Target, outer membrane protein N from Enterobacteriaceae: MKQVNAGGTIAGGDKADAWTAGLKYDANNIYLATMYSETRNMTPYGKTDTGYAGGVANKTQNFEVTAQYQFDFGLRPAVSFLMSKGKDLSYNNVNGDDKDLVKYADVGATYYFNKNLSTYVDYKINLLDDDDQFYKDAGISTDDIVALGMVYQF

Starting design, a 73-residue minibinder: EKKGRVEVRFELRLPDKDDNDVDARFEARIEREDGDEEVVTASVSSDDVEAVVKVAVVFQLTVVILILAAEEN

In silico complex, binder last:
């Protein structure tokens, strides 16, 4: 089954600022999802200002896949992979026209004590090349992240 | 009638082998029924990864226990 979704846009009056297509299966305690999108003209990287009037012509290609399973006793493991590739970058390091801006695998699990309270752990494995000076110049982290969390909702 | 969400999250940014410091970030996020949101954050940098992780785990468990005790009412 295929779904094609058009994503959000910045500023009106621009064609095809972003589009998204994805597939989702959520049944039988199985959750599978994949998504691909492209954005144009407004994907800042390493910058603090997204000023379009400042001349930005970045295109990104984004891909995500995730798989999760809900055990009846409350455990929900999850794995996912996400990447975002910037194309035609306008940063001063232009040797490569294209650079991965985000690339990681995530492995984790949530445990639901009840329908109000859960706790989770995840490990984000950063797959960006930490030897590439582009990431240092842009201030983009290449480090792994371990996270622990708890959510209460009512 | 009230509807809310509370999340407590710890993140540890693990450096490569050449950097001894680990950055720990704590975030508590409280979302109220009208969408108003309060966020408290704190961060610390340390070269003792195991100590930071142990503190984070203990804190998380303590908060979980307190919330579970409150939920029984």
């Amino acid at each position: 089954m295929k779904q094609v979704n058009a994503g959000g846009t910045i500023a009106g009056g621009d064609k095809a600022d972003a589009w998204t297509a994805g597939l989702k299966y959520d049944a039988n305690n199985i959750y599978l999802a994949t998504m691909y999108s492209e954005t144009r003209n407004m994907t800042p990287y390493g910058k603090t200002d997204t000023g379009y009037a400042g001349g930005v012509a970045n295109k990104t290609q984004n891909f995500e896949v995730t798989a999760q399973y809900q055990f009846d006793f409350g455990l929900r493991p999850a794995v996912s992979f996400l990447m975002s590739k910037g194309k035609d970058l306008s940063y001063n390091n232009v040797n490569g026209d294209d650079k991965d801006l985000v690339k990681y695998a995530d492995v984790g699990a949530t445990y639901y004590f009840n329908k109000n309270l859960s706790t989770y752990v995840d490990y984000k494995i950063n797959l960006l090349d930490d030897d590439d000076q582009f990431y240092k110049d842009a201030g983009i982290s290449t480090d792994d992240i371990v996270a622990l969390g708890m959510v209460y909702q009512f | 009638e009230k509807k809310g969400r509370v999340e407590v999250r710890f993140e540890l940014r693990l450096p490569d082998k050449d950097d001894n410091d680990v950055d720990a970030r704590f975030e508590a996020r409280i979302e109220r029924e009208d969408g108003d949101e309060e966020v408290v954050t704190a961060s610390v940098s340390s070269d003792d990864v195991e100590a930071v992780v142990k503190v984070a785990v203990v804190f998380q468990l303590t908060v979980v226990i307190l919330i579970l005790a409150a939920e029984e009412n």

The site was the edge of a target β-sheet, running from Asp144 to Phe154. The binder's first strand paired with it through backbone hydrogen bonds, using Gly4, Val6, Val8, Phe10, Leu12 and, just past the strand, Leu14. On one face of the joined sheet, binder residues 5, 7, 9, 11 and 13 met the target's Tyr120, Asp143, Ile145, Val151 and Gln153. On the other, the binder's helix covered the target's Leu117, Leu148, Met150 and Tyr152. Throughout, residues numbered above 100 belong to the target and the rest to the binder.

Nothing here was measured; every structure and every effect was predicted. Each round was built on and compared with the reference, the best design up to that point, initially the starting design.

Round 1 combined F10Y and L12K. For predicted binding to the target, the pair was harmful. Both residues kept their backbone bonds, to Leu148 and Val146, but on the helix Gln60 no longer rested on Leu148, nor Val64 on Met150. A hydroxyl and a charge probably suited this hydrophobic face poorly.

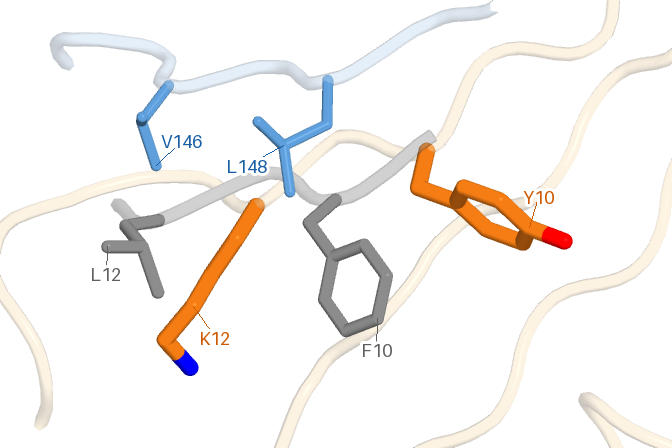
F10Y and L12K beside the target's Val146 and Leu148, with old side chains in gray, new ones in orange and target residues in blue. Throughout, dashed lines are the polar contacts of just the one model drawn; some don't hold up in repeat predictions, and the text doesn't count them.

Round 2 brought K3R, V8I, L14V and I67R. All told, the variant was predicted to bind about as well as the reference. Arg3 lay against Phe154, which lysine had only grazed, and Ile8 preserved the strand pairing. Val14 leaned on Asp144 instead of Val146, which Leu12 picked up. Arg67 gave up Tyr152, and Gln60 its packing with Leu148, so gains and losses may have cancelled.

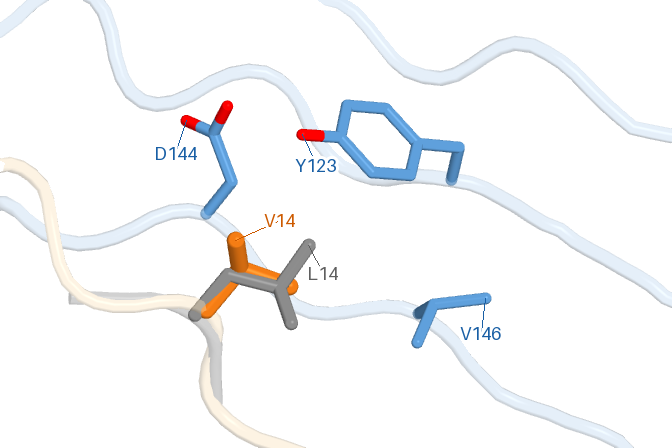
L14V with the target's Tyr123, Asp144 and Val146.

In round 3 the binder was altered by R9F, F10M, L12Y and P15I. Its predicted grip was loosened greatly, and no reliable bound arrangement emerged. Phenylalanine could not supply Arg9's hydrogen bond to Tyr120, and positions 10 and 12 lay at the heart of the paired strand, but there were no dependable contacts from which to assign a cause.

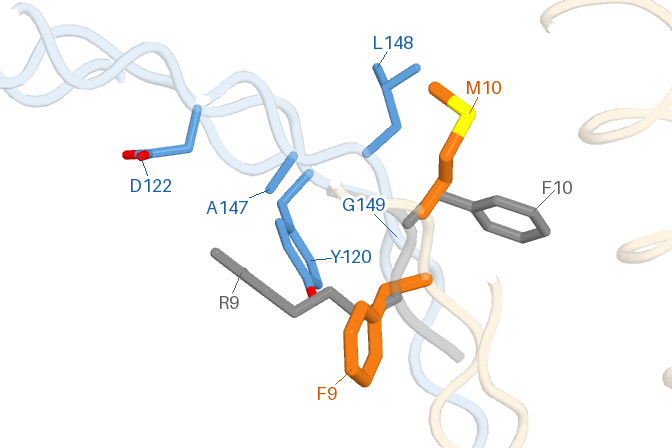
R9F and F10M with the target's Tyr120, Asp122, Ala147, Leu148 and Gly149.

Round 4 tried V8M and L12I, which were essentially inconsequential for computed binding. The backbone bonds to Met150 and Val146 held, and Lys3 settled against Phe154. The helix lost the same contacts as in round 1, so their loss alone was unlikely to explain that earlier decline. Both strand positions accepted another hydrophobic residue.

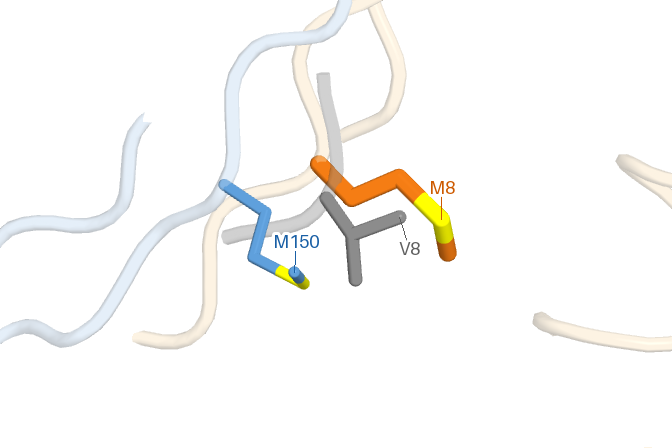
V8M beside the target's Met150.

Round 5 carried V6F, A56W, Q60M and V63F. Overall, this variant was predicted to bind much like the reference. Trp56 reached Leu148, which alanine had not, and Phe63 brushed Met150. Met60 stayed against Leu148 but lacked glutamine's hydrogen bond to its backbone. Phe6 remained paired with Tyr152, while Arg5 left Gln153. The extra hydrophobic bulk brought no net gain.

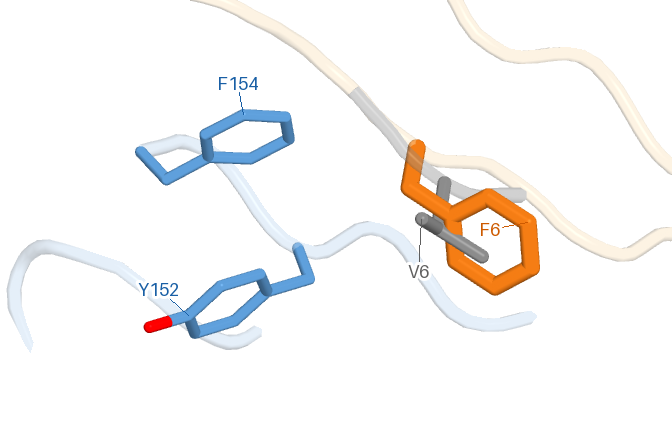
V6F with the target's Tyr152 and Phe154.

Round 6 altered the binder by F10V, R13H, A56I and L68I, and its modelled grip stayed about as it was. His13 kept Ile145 but lost arginine's salt bridge to Asp143, suggesting that the bridge was dispensable. Val10 held the backbone pairing and Ile56 only skimmed Leu148. Ile68 lost Leu117 and Gln60 its packing with Leu148, while Lys3 gained Phe154.

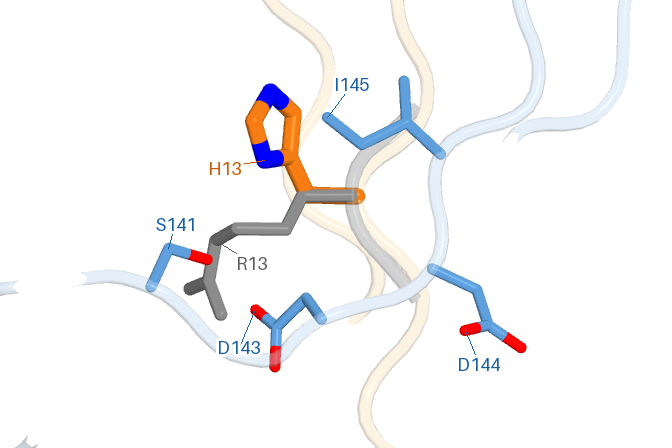
R13H with the target's Ser141, Asp143, Asp144 and Ile145.

Round 7 introduced E7N, V63I, V64I and E71N. For predicted binding, these mattered little. Asn7 kept glutamate's hydrogen bond to Tyr120 and its contact with Val151, and also lay against the tyrosine, so a neutral amide seemed an adequate substitute. Asn71 added a hydrogen bond to Tyr152 and reached Phe154. Ile64 met Met150 as valine had, and Ile63 made no lasting contact.

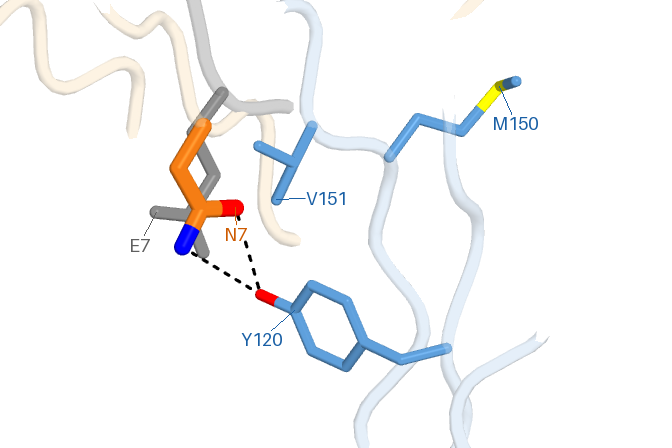
E7N with the target's Tyr120, Met150 and Val151.

Round 8 combined V6L, R13E, Q60M and I67T. On balance, the variant was expected to bind no differently. Glu13 put a negative charge next to Asp143, but hydrogen-bonded to Ser141 and stayed against Ile145, which may have compensated. Leu6 kept the pairing with Tyr152, and Lys3 gained Phe154. Met60 scarcely reached Leu148, and the smaller Thr67 lost Tyr152.

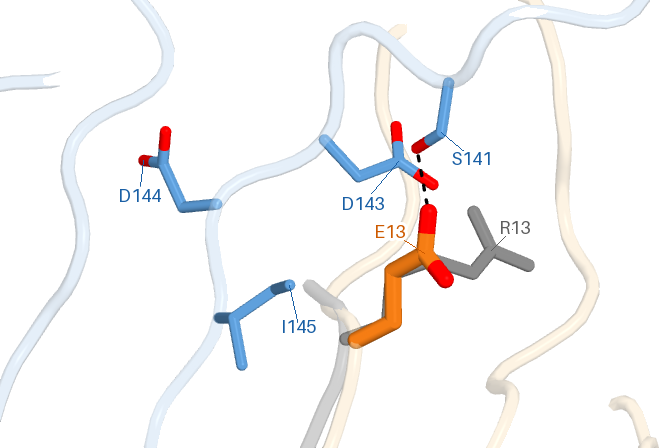
R13E with the target's Ser141, Asp143, Asp144 and Ile145.

In round 9 the binder received G4V, E7K, E11F and Q60I, and its predicted hold was loosened. Val4 added side-chain contact with Phe154 and Val8 gained Met150, but both Lys7 and the unchanged Arg9 lost their hydrogen bonds to Tyr120. Phe11 met Ala147 instead of Ile145. Ile60 came away from Leu148, and Val64 from Met150. The new hydrophobic contacts apparently did not repay losses on both faces of the sheet.

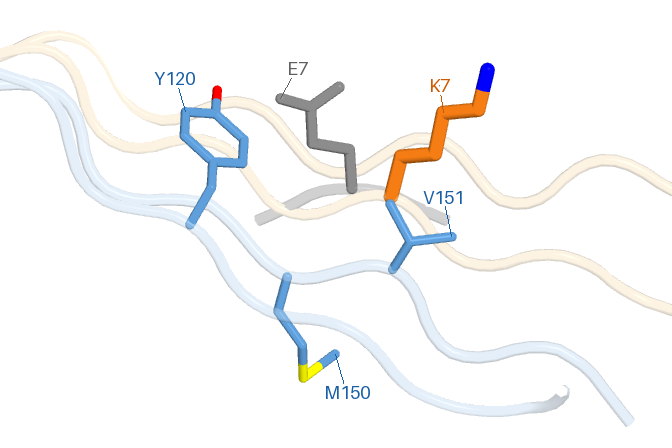
E7K with the target's Tyr120, Met150 and Val151.

Round 10 tested K3V, R9Q, E11L and E71R. For computed binding, the set was harmful. The contacts offered little explanation: Gln9 still bonded to Tyr120, Val3 and Arg71 both reached Phe154, and Arg71 bonded to Tyr152. Like phenylalanine before it, Leu11 exchanged Ile145 for Ala147. Losing the charges at positions 9 and 11 may have mattered, though neither was tested alone.

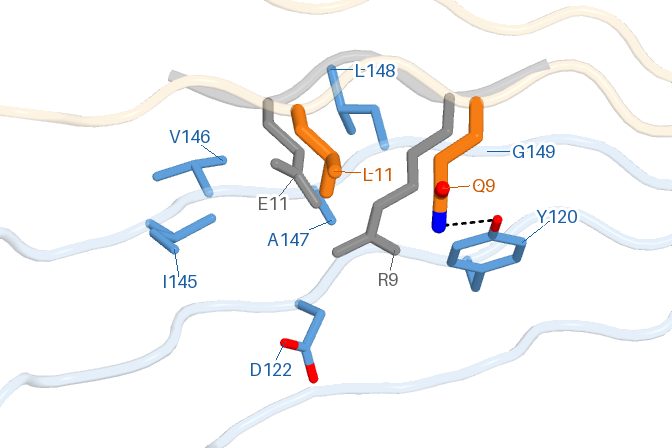
R9Q and E11L with the target's Tyr120, Asp122 and Ile145 through Gly149.

Round 11 paired R13Q with D16S. Altogether, the variant was predicted to bind about as strongly as the reference. Gln13 replaced the salt bridge with hydrogen bonds to Ser141 and Asp143, and kept Ile145. Ser16 removed a negative charge near Asp130 and just brushed Asp143. Relieving that apparent repulsion gave no evident benefit in this pairing.

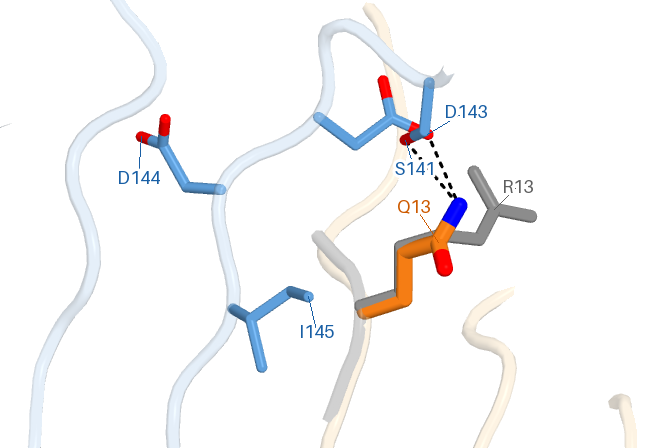
R13Q with the target's Ser141, Asp143, Asp144 and Ile145.

In round 12 the binder was altered by R5N and V8K. Its computed grip was weakened. The shorter Asn5 kept Gln153 but lost Val151, and Leu14 slipped off Val146. Lys8 still paired with Met150, but put a charge where valine, isoleucine and methionine had all been accepted. As with Lys12, a charge on the hydrophobic face was a plausible cause.

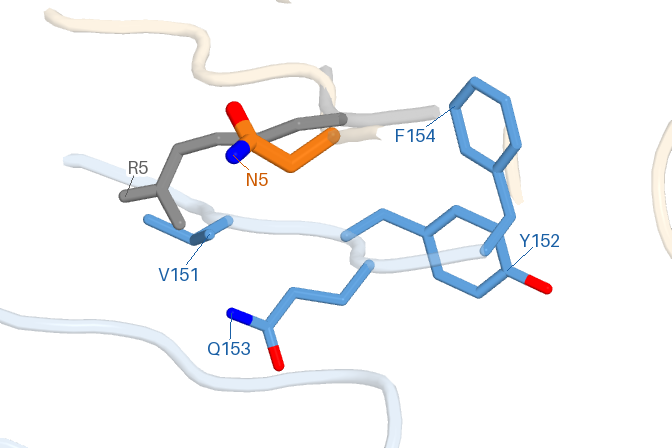
R5N with the target's Val151, Tyr152, Gln153 and Phe154.

Round 13 brought K3H, V6L, F10I and V57I. For predicted binding, these were beneficial, and the variant became the reference. The changed residues showed little new: His3 grazed Phe154, Leu6 and Ile10 kept their backbone bonds, and Ile57 came just within reach of Leu148. Elsewhere Val8 gained Met150 and Ile67 gained Leu117, while Arg5 left Gln153. The hydrophobic face may have fitted together better as a whole. V6L had also appeared in the neutral round 8, and no single change could be credited.

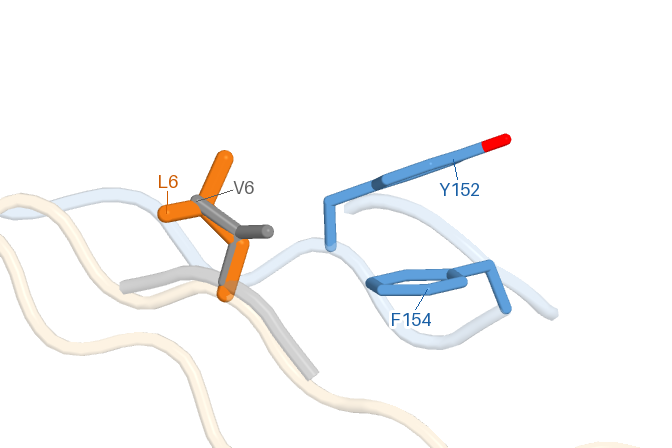
V6L with the target's Tyr152 and Phe154.

Round 14 made E11R, R13K, L68S and E71M on this new reference. All told, the variant was predicted to bind more weakly. Arg11 lost Ile145 and brought a positive charge near Lys124. Lys13 touched Asp143 but lacked the bond to Ser141 that arginine made in this reference. The small, polar Ser68 abandoned Phe113 and Leu117, and Met71 lost glutamate's hydrogen bond to Asn114. Val8 and Gln60 also lost packing. Repulsion and a less covered hydrophobic patch could both have contributed.

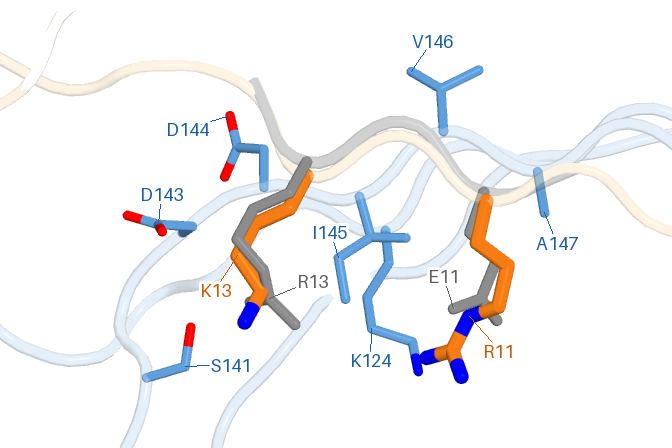
R13K and E11R with the target's Lys124, Ser141 and Asp143 through Ala147.

Round 15 altered the binder by L14H and E71L, and its modelled grip slackened. His14 lost both the backbone bond to Asp144 and the contact with Val146, whereas valine had preserved that bond in round 2. Leu71 could not bond to Asn114. Glu7 and Arg13 gained some packing, but Arg13 lost Ser141 and Asp18 its salt bridge to Lys136. Fraying at this end of the paired strand was one likely cost.

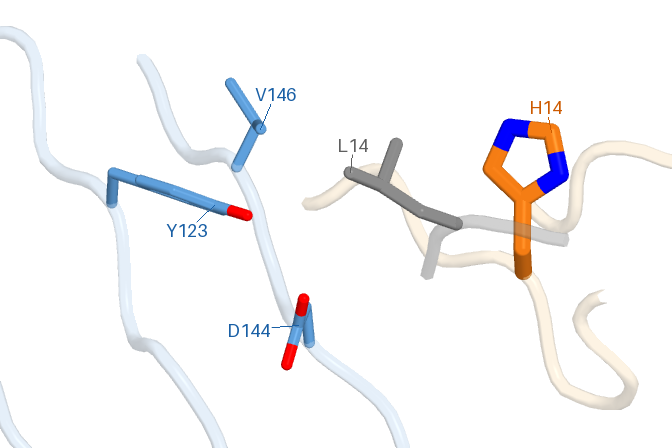
L14H with the target's Tyr123, Asp144 and Val146.

Round 16 tried H3T and D18S. For expected binding, they were of little consequence, and neither was kept. Thr3 sat more fully against Phe154, Ser18 gave up the salt bridge to Lys136, and Val64 lost Met150. That peripheral bridge seemed to carry little weight.

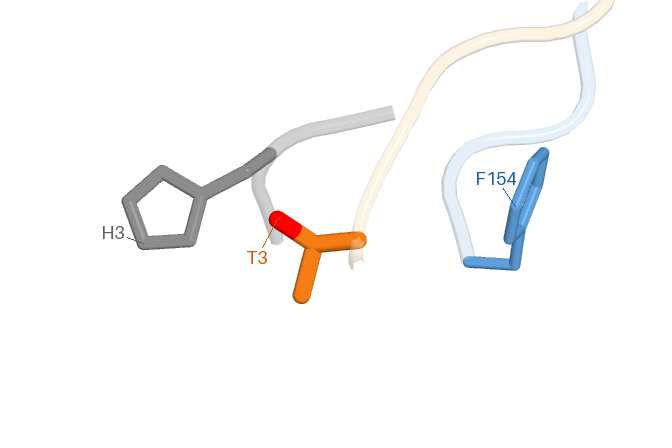
H3T beside the target's Phe154.

Round 17 combined I10W and L12I. Overall, the variant was predicted to bind more strongly, and it became the reference. Trp10 kept the backbone bond to Leu148 and also laid its broad ring against that residue. Ile12, whose branched side chain favors β-strands, stayed paired with Val146. Arg13 lost Ser141 and Ile67 lost Met150. Since L12I had been part of the neutral round 4, tryptophan was the likelier contributor, though it was never isolated.

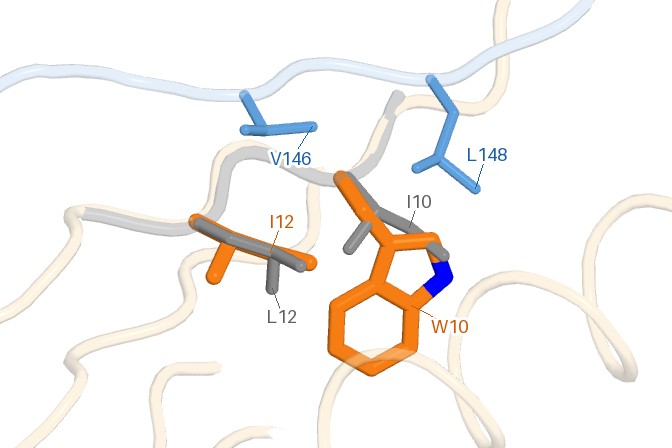
I10W and L12I with the target's Val146 and Leu148.

In round 18 the binder was altered by L6V and A70I. Its predicted grip was loosened. Val6 still paired with Tyr152, and position 70 made no lasting target contact as either residue. However, Val8 lost its packing with Met150, and Ile30 on the second strand lost Phe154. The longer leucine may have supported those neighbors, although Ile70 could also have disturbed the binder's own fold.

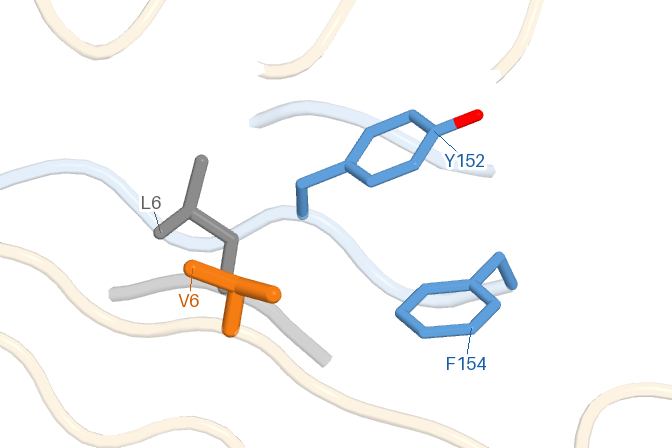
L6V with the target's Tyr152 and Phe154.

Round 19 carried L6V, R9D, D18P and E33P. For computed binding, the set was very harmful. Asp9 still bonded to Tyr120 but no longer lay against it, and reversed the charge at that position. Pro18 lost Lys136, and Gln60 its packing with Leu148 and Gly149. Pro33 gained Phe154 and Arg5 regained Gln153, while Val6 again coincided with Ile30 leaving Phe154. The charge reversal and the backbone constraints of two prolines were both plausible causes.

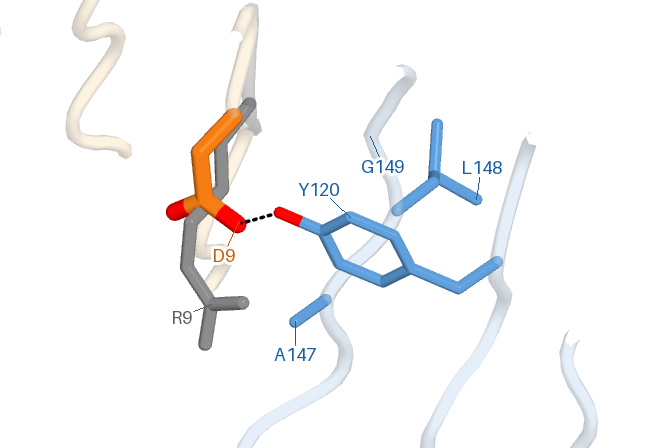
R9D with the target's Tyr120, Ala147, Leu148 and Gly149.

The best design overall was that of round 17, carrying K3H, V6L, F10W, L12I and V57I relative to the start. It was predicted to bind far better than the starting design, with a confidently modelled interface.

Its sequence: EKHGRLEVRWEIRLPDKDDNDVDARFEARIEREDGDEEVVTASVSSDDVEAVVKVAIVFQLTVVILILAAEEN

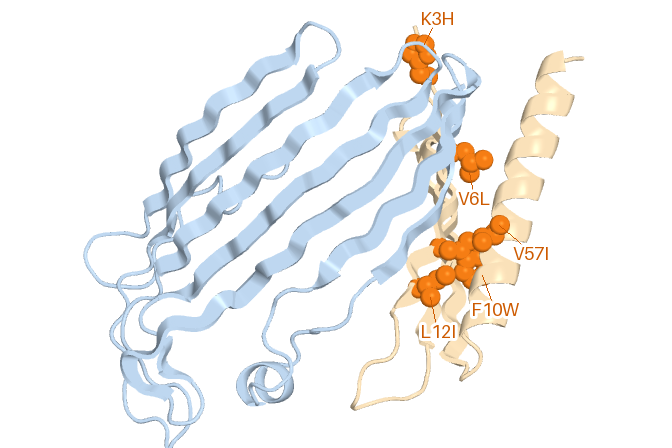
The whole final complex, with the target in pale blue, the binder in pale orange and side chains that differ from the start as orange spheres.

The predictions favored a binder that continued the target's sheet, with positions 4, 6, 8, 10, 12 and 14 pairing from Phe154 back to Asp144. They preferred hydrophobic side chains along most of that run: leucine at 6, valine or a similar residue at 8, tryptophan at 10, isoleucine or leucine at 12, and leucine or valine at 14. The helix completed this face, with nonpolar residues at 56, 57, 63, 64, 67 and 68 covering the target's Leu148, Met150, Tyr152, Leu117 and Phe113. Gln60 and Glu71 added hydrogen bonds, though they could be replaced in some combinations.

On the opposite face, the predictions favored polar residues: glutamate or asparagine at 7 and arginine at 9 for Tyr120, and glutamate at 11 by Ile145. Every variant that replaced Arg9 or Glu11 fared worse, always alongside other changes. Positions 3 and 13 were permissive, and the salt bridges to Asp143 and Lys136 appeared optional. With the same caution about combined changes, the predictions argued against lysine at 8 or 12, histidine at 14, a positive charge facing Lys124, and new prolines in the binder's loops.